# Mutating a nanobody against ribosomal protein L22

A glutamate projects from a helix of the target, and the backbone of a nanobody's CDR2 loop gathers around it with hydrogen bonds. The target is 50S ribosomal protein L22 from a Candidatus Aenigmatarchaeota archaeon. Every complex here is a computed model, and every outcome is a prediction rather than a measurement.

Target sequence: MKTAIAKVTNAAISLKTSRLLLKEIKGKKVGSAKKLLEGMISKKRDIDGQYHTKTTKEILDIVKSAEANAKNKTMNVDRLFIRNARADKAEKRMLAKSRTPHRGRIGKSASIEIVVEER

Starting nanobody, numbered sequentially along the chain: EVQLVESGGGLVQAGGSLGLSCSASGLTDSIQSMGWYRQAPGKQREFVARIYLFGLAHYADTVKGRFTISRDNAKNTVYLQMNSLKPEDTAVYYCSSIDVDNEEYWGQGTLVTVSS

Structure prediction before any mutation:
């Protein structure tokens, strides 16, 4: 069974939102997943202006990378499906400011892995 | 080829609650998301909330914390629970669906009136 993978570590995106988005695309044909994500970005710009567009765009780029990796392995991109899609907590690097107790700058970050397979 | 029917509209006092529902029929396997928009007299239609197949939901800032969107995939039905209603929430509420080709379908609307 032929597979291809794309990973991004320590992306500056929400883990919670990433997991929800990945759940929406898991098991889909890669073309259908791209259409879904592109539609979310388009509707957000035109209708509601939501801040989650960054996370959606990042995941779309990772799907495109997995597709490109599959093409490099001579897979038929028209037969690619998202077999697995996961987001994990990324390493957080935090320094508390010495003059502002308990207030640290924690950037939300996630590591994303998308596995596609030819079916 | 998706058909949407809203229900649940009516008159409610400010501070009250009201639940809307929207049933989808036709080629429902092609639906990617369902949502709600509203249009007050003399104003443009505005986004209220949208939910995707597995629970990702988005809300307009004006309704966050007061409205909850949910769906029952077995019944192809989307719900909008509206709490802490304000006179400014008075509008015709339209159900919308977006299919796999990003084509948008609309219901006929249900009137919600919030009196002070």
């Amino acid at each position: 069974m032929k597979t291809a993978i794309a990973k991004v570590t320590n992306a500056a995106i929400s883990l919670k939102t990433s997991r929800l988005l990945l759940k929406e695309i898991k098991g889909k044909k890669v073309g259908s997943a791209k259409k879904l994500l592109e539609g979310m970005i388009s509707k957000k710009r035109d209708i509601d202006g939501q801040y989650h567009t960054k996370t959606t765009k990042e995941i779309l780029d990772i799907v495109k990378s997995a597709e490109a990796n599959a093409k490099n392995k001579t897979m038929n991109v028209d037969r690619l499906f998202i077999r697995n899609a996961r987001a994990d907590k990324a390493e957080k690097r935090m320094l508390a400011k010495s003059r502002t107790p308990h207030r640290g700058r924690i950037g939300k970050s996630a590591s994303i892995e998308i596995v596609v397979e030819e079916r | 080829e998706v058909q949407l029917v809203e229900s649940g509209g009516g008159l409610v006092q400010a501070g009250g609650s009201l639940g809307l529902s929207c049933s989808a029929s036709g080629l429902t396997d092609s639906i990617q998301s369902m949502g709600w928009y509203r249009q007050a007299p003399g104003k443009q239609r505005e986004f209220v909330a949208r939910i995707y197949l597995f629970g990702l939901a988005h809300y307009a800032d004006t309704v966050k914390g007061r409205f909850t969107i949910s769906r029952d995939n077995a019944k192809n039905t989307v719900y909008l629970q509206m709490n802490s209603l304000k006179p400014e929430d008075t509008a015709v509420y339209y159900c919308s669906s977006i299919d796999v080709d990003n084509e948008e379908y609309w219901g006929q609307g249900t009137l919600v009136t919030v009196s002070s």

That glutamate is target E24, and it bonds to the backbone of binder L53, F54, G55 and L56. Beside it, binder Y52 and L56 cover a hydrophobic patch formed by target L20, L21, L36 and M40. In CDR3, binder D101 and E104 form salt bridges with target K35 and K43, respectively. Each trial mutates the best design so far, called the reference, and is compared with it.

## Trial 1: L56→I

L56→I yields a binder predicted to grip the target far less firmly than the reference. Binder L56 lies against target L20, L21, E24 and M40, while the isoleucine variant has no reliable pose. The side chains are equal in size, so shape probably matters in this setting.

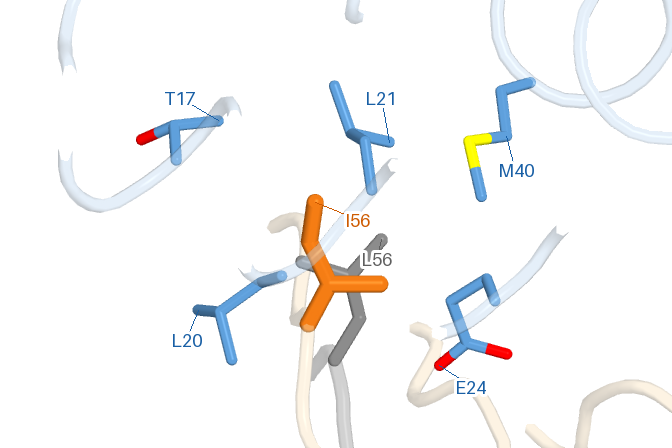
L56→I near target L20, L21, E24 and M40, with the old side chain in gray, the new one in orange and target residues in blue. These views use one predicted model apiece and draw its polar contacts as dashes; the text follows the consensus of the predictions, so the two can differ.

## Trial 2: L53→N + G55→N

L53→N + G55→N likely makes a poorer binder than the reference. Both original residues bond to target E24 through their backbone, and the variant cannot be placed with confidence. The asparagines may alter the turn, but their effects cannot be separated.

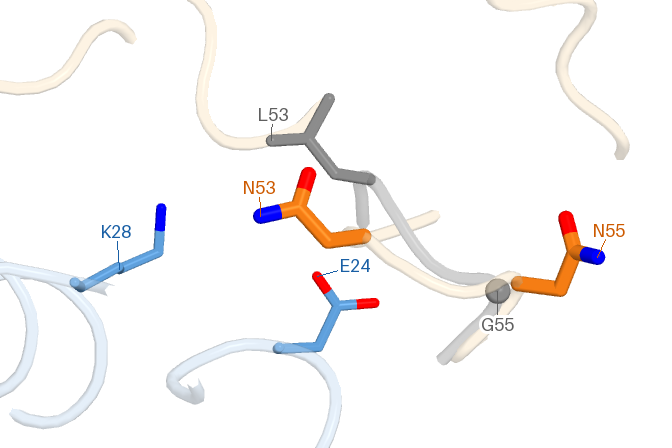
L53→N + G55→N laid onto the reference pose, with target E24 and K28.

## Trial 3: L56→V

For predicted binding, L56→V is strongly detrimental. No dependable pose emerges. Valine is a carbon shorter than leucine and may fall short of target L20, L21 and M40.

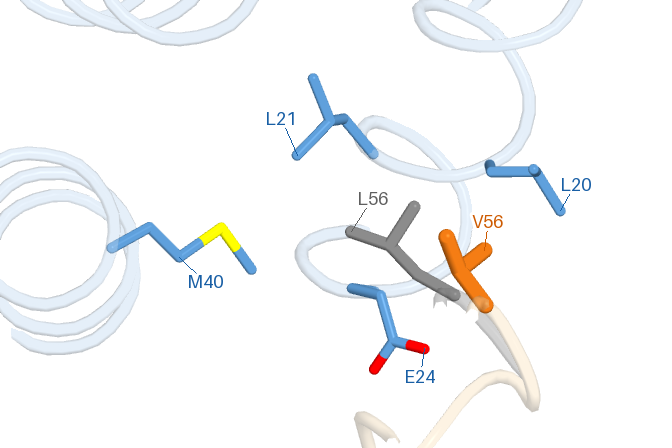
L56→V superimposed on the reference pose, with target L20, L21, E24 and M40.

## Trial 4: Y52→L

Y52→L presumably makes the binder far inferior to the reference. The tyrosine spans target E24, L36 and M40, whereas the variant's placement is uncertain. Hydrophobicity alone seems a poor substitute for a broad, flat ring.

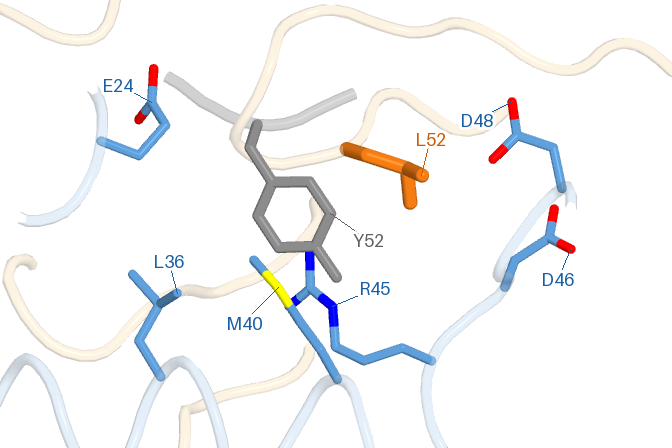
Y52→L with target E24, L36, M40 and loop residues R45, D46 and D48.

## Trial 5: Q32→R

Q32→R gives a binder expected to hold the target much less firmly. In CDR1, Q32 rests on target L36, and with arginine the model settles on no clear pose. A longer, positive side chain may fit badly beside that leucine and the neighboring target K35.

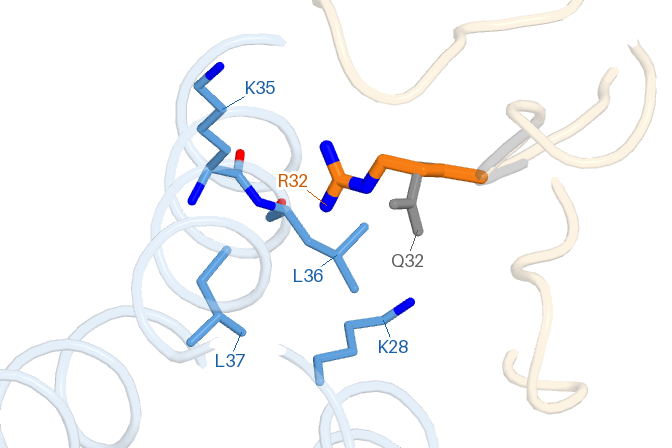
Q32→R laid onto the reference pose, with target K28, K35, L36 and L37.

## Trial 6: F54→R + H58→I

F54→R + H58→I likely makes a better binder, and the variant becomes the reference. Binder R54 keeps the phenylalanine's contacts with target K23 and E24 and adds hydrogen bonds to the backbone of target K23 and K26. Arginine suits this role, with a long stem for packing and a tip that donates hydrogen bonds to carbonyls.

Binder position 58 trades target K44 for target H52. Meanwhile, binder Y52 loses target L36, and binder L56 loses target M40. This trial alone cannot divide the credit between the mutations.

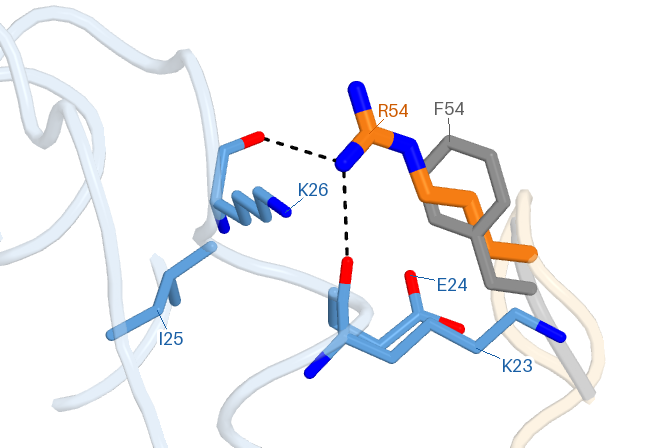
F54→R with target K23, E24, I25 and K26.

## Trial 7: Y52→N + G55→S

Y52→N + G55→S is predicted to be highly detrimental to binding, and it leaves no trustworthy pose. The pair removes the ring lying on target E24 and M40 and adds a side chain to the turn around E24. Either change could be responsible.

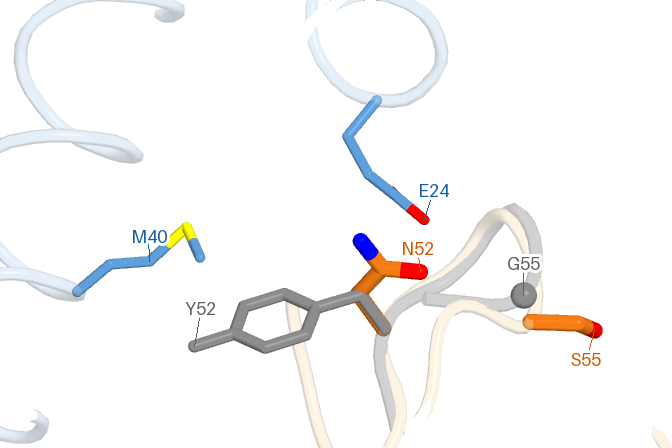
Y52→N + G55→S overlaid on the reference pose, with target E24 and M40.

## Trial 8: R54→Q + L56→N

R54→Q + L56→N presumably leaves the binder far inferior to the reference. The pose is unresolved. Glutamine may miss the target backbone that arginine reaches, and polar asparagine seems a poor partner for target L20 and L21, but neither mutation is isolated.

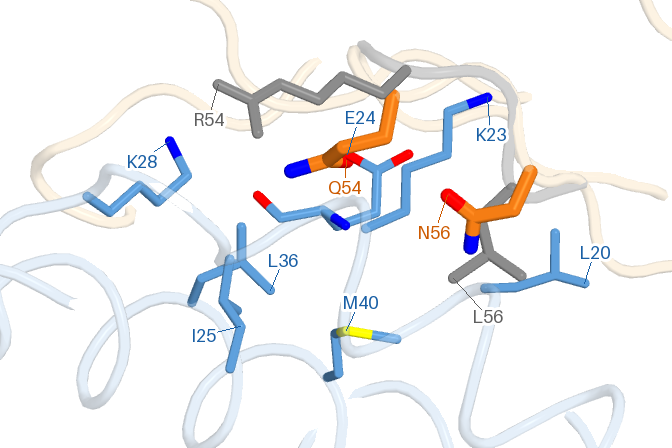
R54→Q + L56→N laid onto the reference pose, near target L20, K23, E24 and M40.

## Trial 9: A57→T

A57→T yields a binder predicted to grip about as firmly as the reference, which keeps A57. Neither side chain makes lasting contact with the target, which probably explains why this CDR2 position tolerates the change.

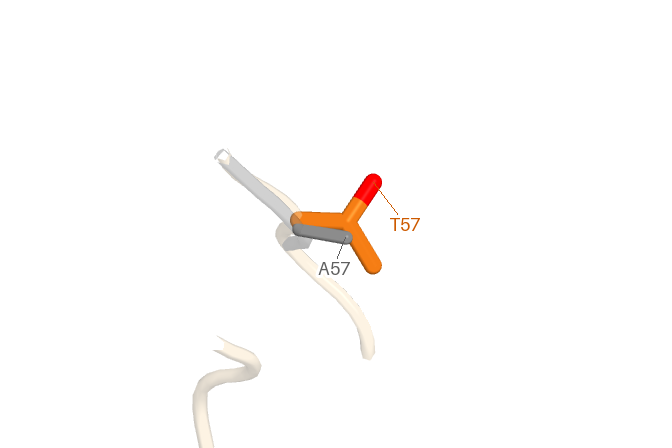
A57→T, with no target residue close enough to be drawn.

## Trial 10: R54→F

R54→F likely gives a poorer binder than the reference. Phenylalanine still lies against target K23 and E24 and keeps the backbone bond to E24, but the bonds to the backbone of K23 and K26 disappear. Because binder I58 stays in place, this reversal isolates a predicted benefit of arginine itself.

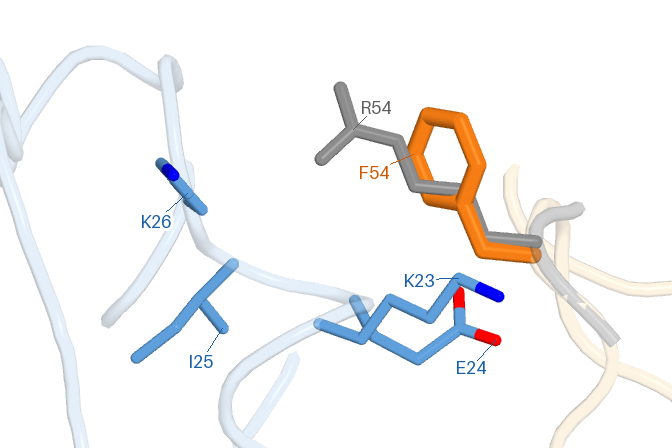
R54→F with target K23, E24, I25 and K26.

## Trial 11: G55→V

For modeled binding, G55→V is severely detrimental. The glycine backbone bonds to target E24, and the valine variant finds no convincing pose. Glycine can adopt backbone angles that strain other residues, and this turn may depend on that freedom.

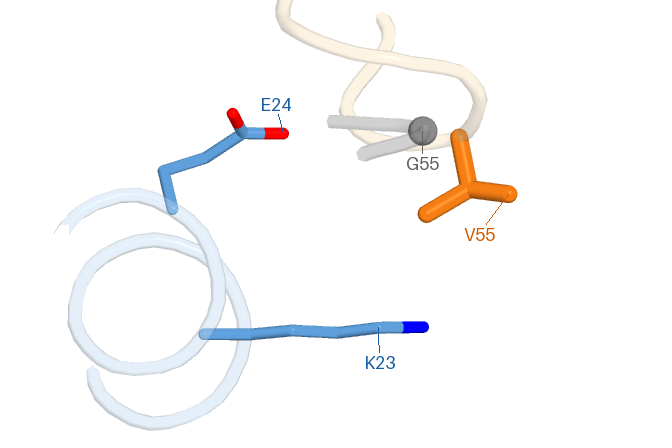
G55→V superimposed on the reference pose, with target K23 and E24.

## Trial 12: Y52→S

Y52→S is expected to make the binder far inferior to the reference. Its placement is uncertain, but serine is probably too small to cover target E24 and M40. Together with the leucine result, this suggests a need for the large aromatic side chain.

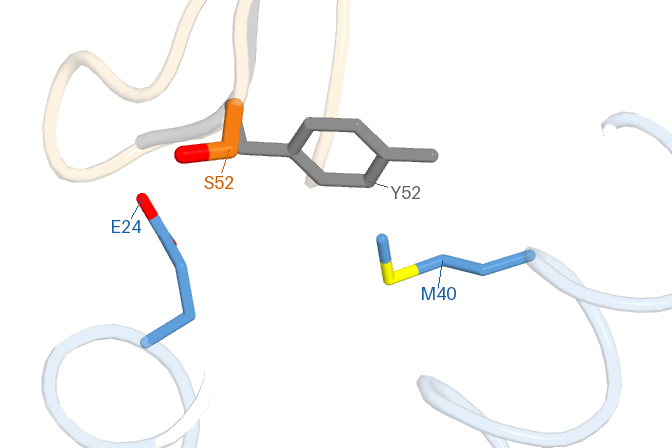
Y52→S overlaid on the reference pose, with target E24 and M40.

## Trial 13: R54→L

R54→L produces a binder with a much weaker predicted grip. Like phenylalanine, leucine retains the packing on target K23 and E24 and the backbone bond to E24, while losing arginine's bonds to the target backbone. The contacts do not explain why leucine's setback is the larger one.

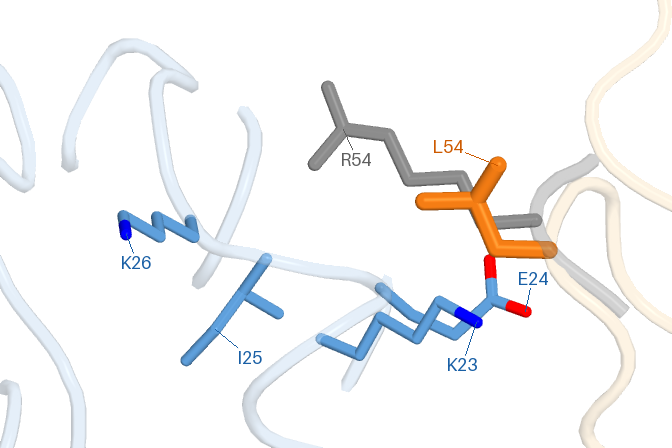
R54→L with target K23, E24, I25 and K26.

## Trial 14: V100→N

V100→N likely makes a far better binder and is carried into the reference. In CDR3, V100 only grazes target K35, whereas N100 hydrogen-bonds to target K28 and rests against target S32. An amide plausibly suits this polar surface better than a hydrocarbon does.

The pose also shifts, so the gain may not be purely local. Binder Y52 regains target L36, binder I98 meets target R45, and binder N102 settles against target K35. In exchange, binder F47 leaves target I47, binder L56 leaves target L21, and binder E104 loses its salt bridge to target K43.

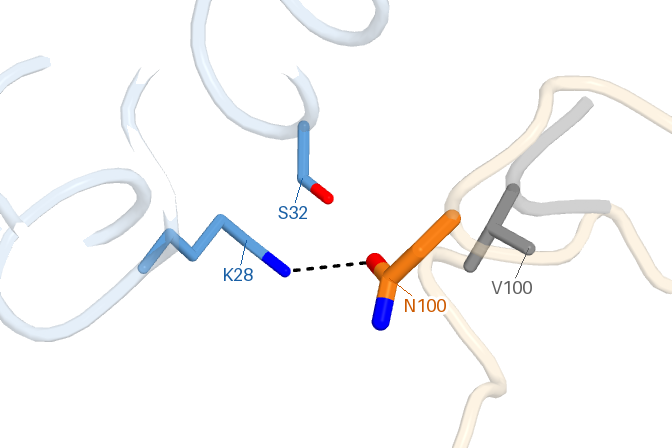
V100→N with target K28 and S32.

## Trial 15: L53→Y + N102→Y

L53→Y + N102→Y is strongly detrimental to computed binding. Binder Y53 merely brushes target E24, without leucine's backbone bond. Binder Y102 still leans on target K35 but lacks asparagine's hydrogen bond to its backbone.

Elsewhere, binder Y37 gains target I47, and binder N100 exchanges packing on target S32 for a backbone bond to it. Binder F47 and I98 lose target D46 and R45, respectively. The hydrogen bonds lost at the mutated positions may explain the decline, though neither mutation can be singled out.

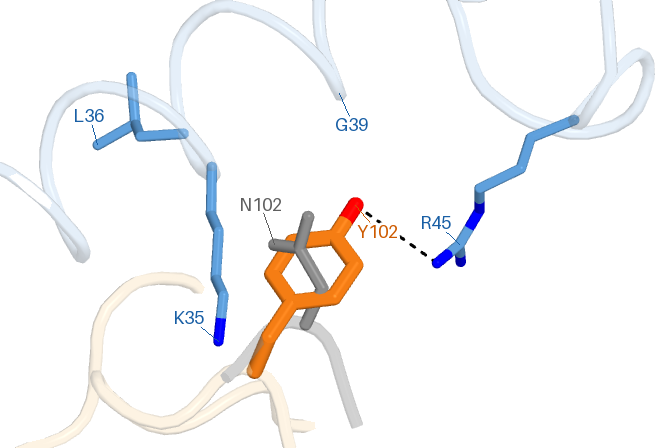
N102→Y with target K35, L36, G39 and R45.

## Trial 16: L56→I

L56→I presumably makes the binder superior to the reference, and it is kept. Here leucine touches target L20, E24 and Y51. Isoleucine preserves those contacts and the backbone bond to E24, and also reaches target L21 and M40.

The same mutation fares very badly in trial 1. The binder now carries R54, I58 and N100 and sits differently, which may let isoleucine's shape fit the patch. A mutation's effect depends on the design around it.

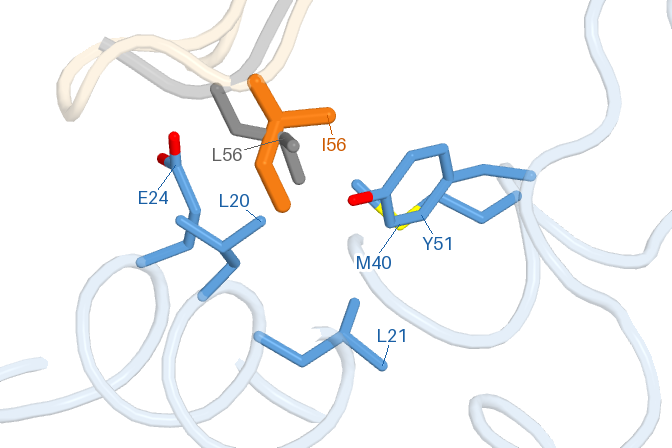
L56→I with target L20, L21, E24, M40 and Y51.

## Trial 17: I56→Y

I56→Y yields a binder predicted to grip far less firmly than the reference. Tyrosine loses target Y51 but keeps isoleucine's other contacts, adds target T17 and K44, and hydrogen-bonds to K44.

The pose shifts as well. Binder R54 recovers its bonds to the backbone of target K23 and K26, which the reference by now lacks, and binder E104 again pairs with target K43. However, binder F47 loses target D48 and G49, and binder I58 loses G49 too. The bulky ring may push the binder off this target loop, at a cost that the new contacts do not repay.

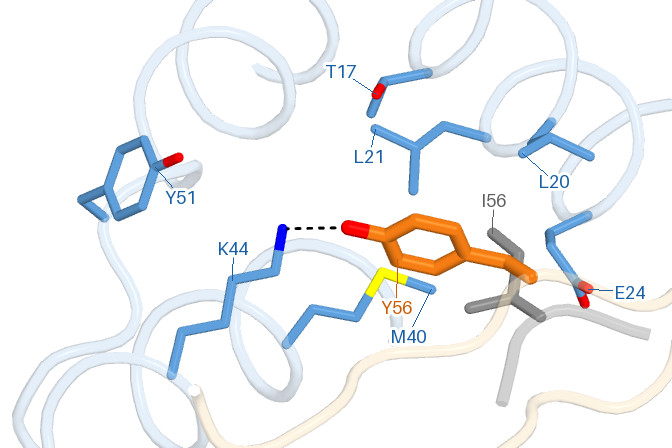
I56→Y with target T17, L20, L21, E24, M40, K44 and Y51.

## The final design: F54→R + L56→I + H58→I + V100→N

The best design is the one from trial 16. It is predicted to bind far better than the starting nanobody, and its interface is modeled with confidence.

Final sequence: EVQLVESGGGLVQAGGSLGLSCSASGLTDSIQSMGWYRQAPGKQREFVARIYLRGIAIYADTVKGRFTISRDNAKNTVYLQMNSLKPEDTAVYYCSSIDNDNEEYWGQGTLVTVSS

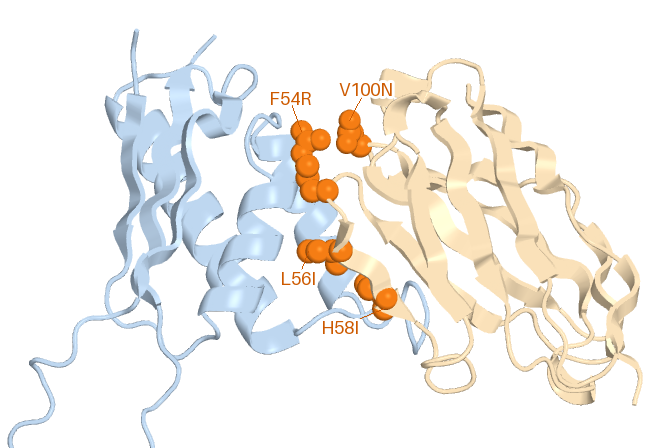
The final complex, with the target in pale blue, the binder in pale orange and the side chains that differ from the start as orange spheres.

## What this target wants from a binder

The predictions favor a CDR2 turn whose backbone, from position 53 to 56, hydrogen-bonds to target E24, with L53 and G55 retained. Arginine is preferred to phenylalanine or leucine at binder position 54, although its bonds to the target backbone are absent from the final model. The hydrophobic patch calls for the ring of binder Y52 and a medium-sized aliphatic side chain at position 56, leucine in the starting design and isoleucine in the final one.

In CDR3, the favored design is polar: binder N100 bonds to target K28, while binder D101 and N102 engage target K35. Binder Y37, F47, I58 and I98 meet the target loop from R45 to Y51. Of these positions, only 100 is tested on its own.

The predictions argue against smaller side chains at binder position 52, arginine at 32, valine at 55, valine or tyrosine at 56, and paired tyrosines at 53 and 102.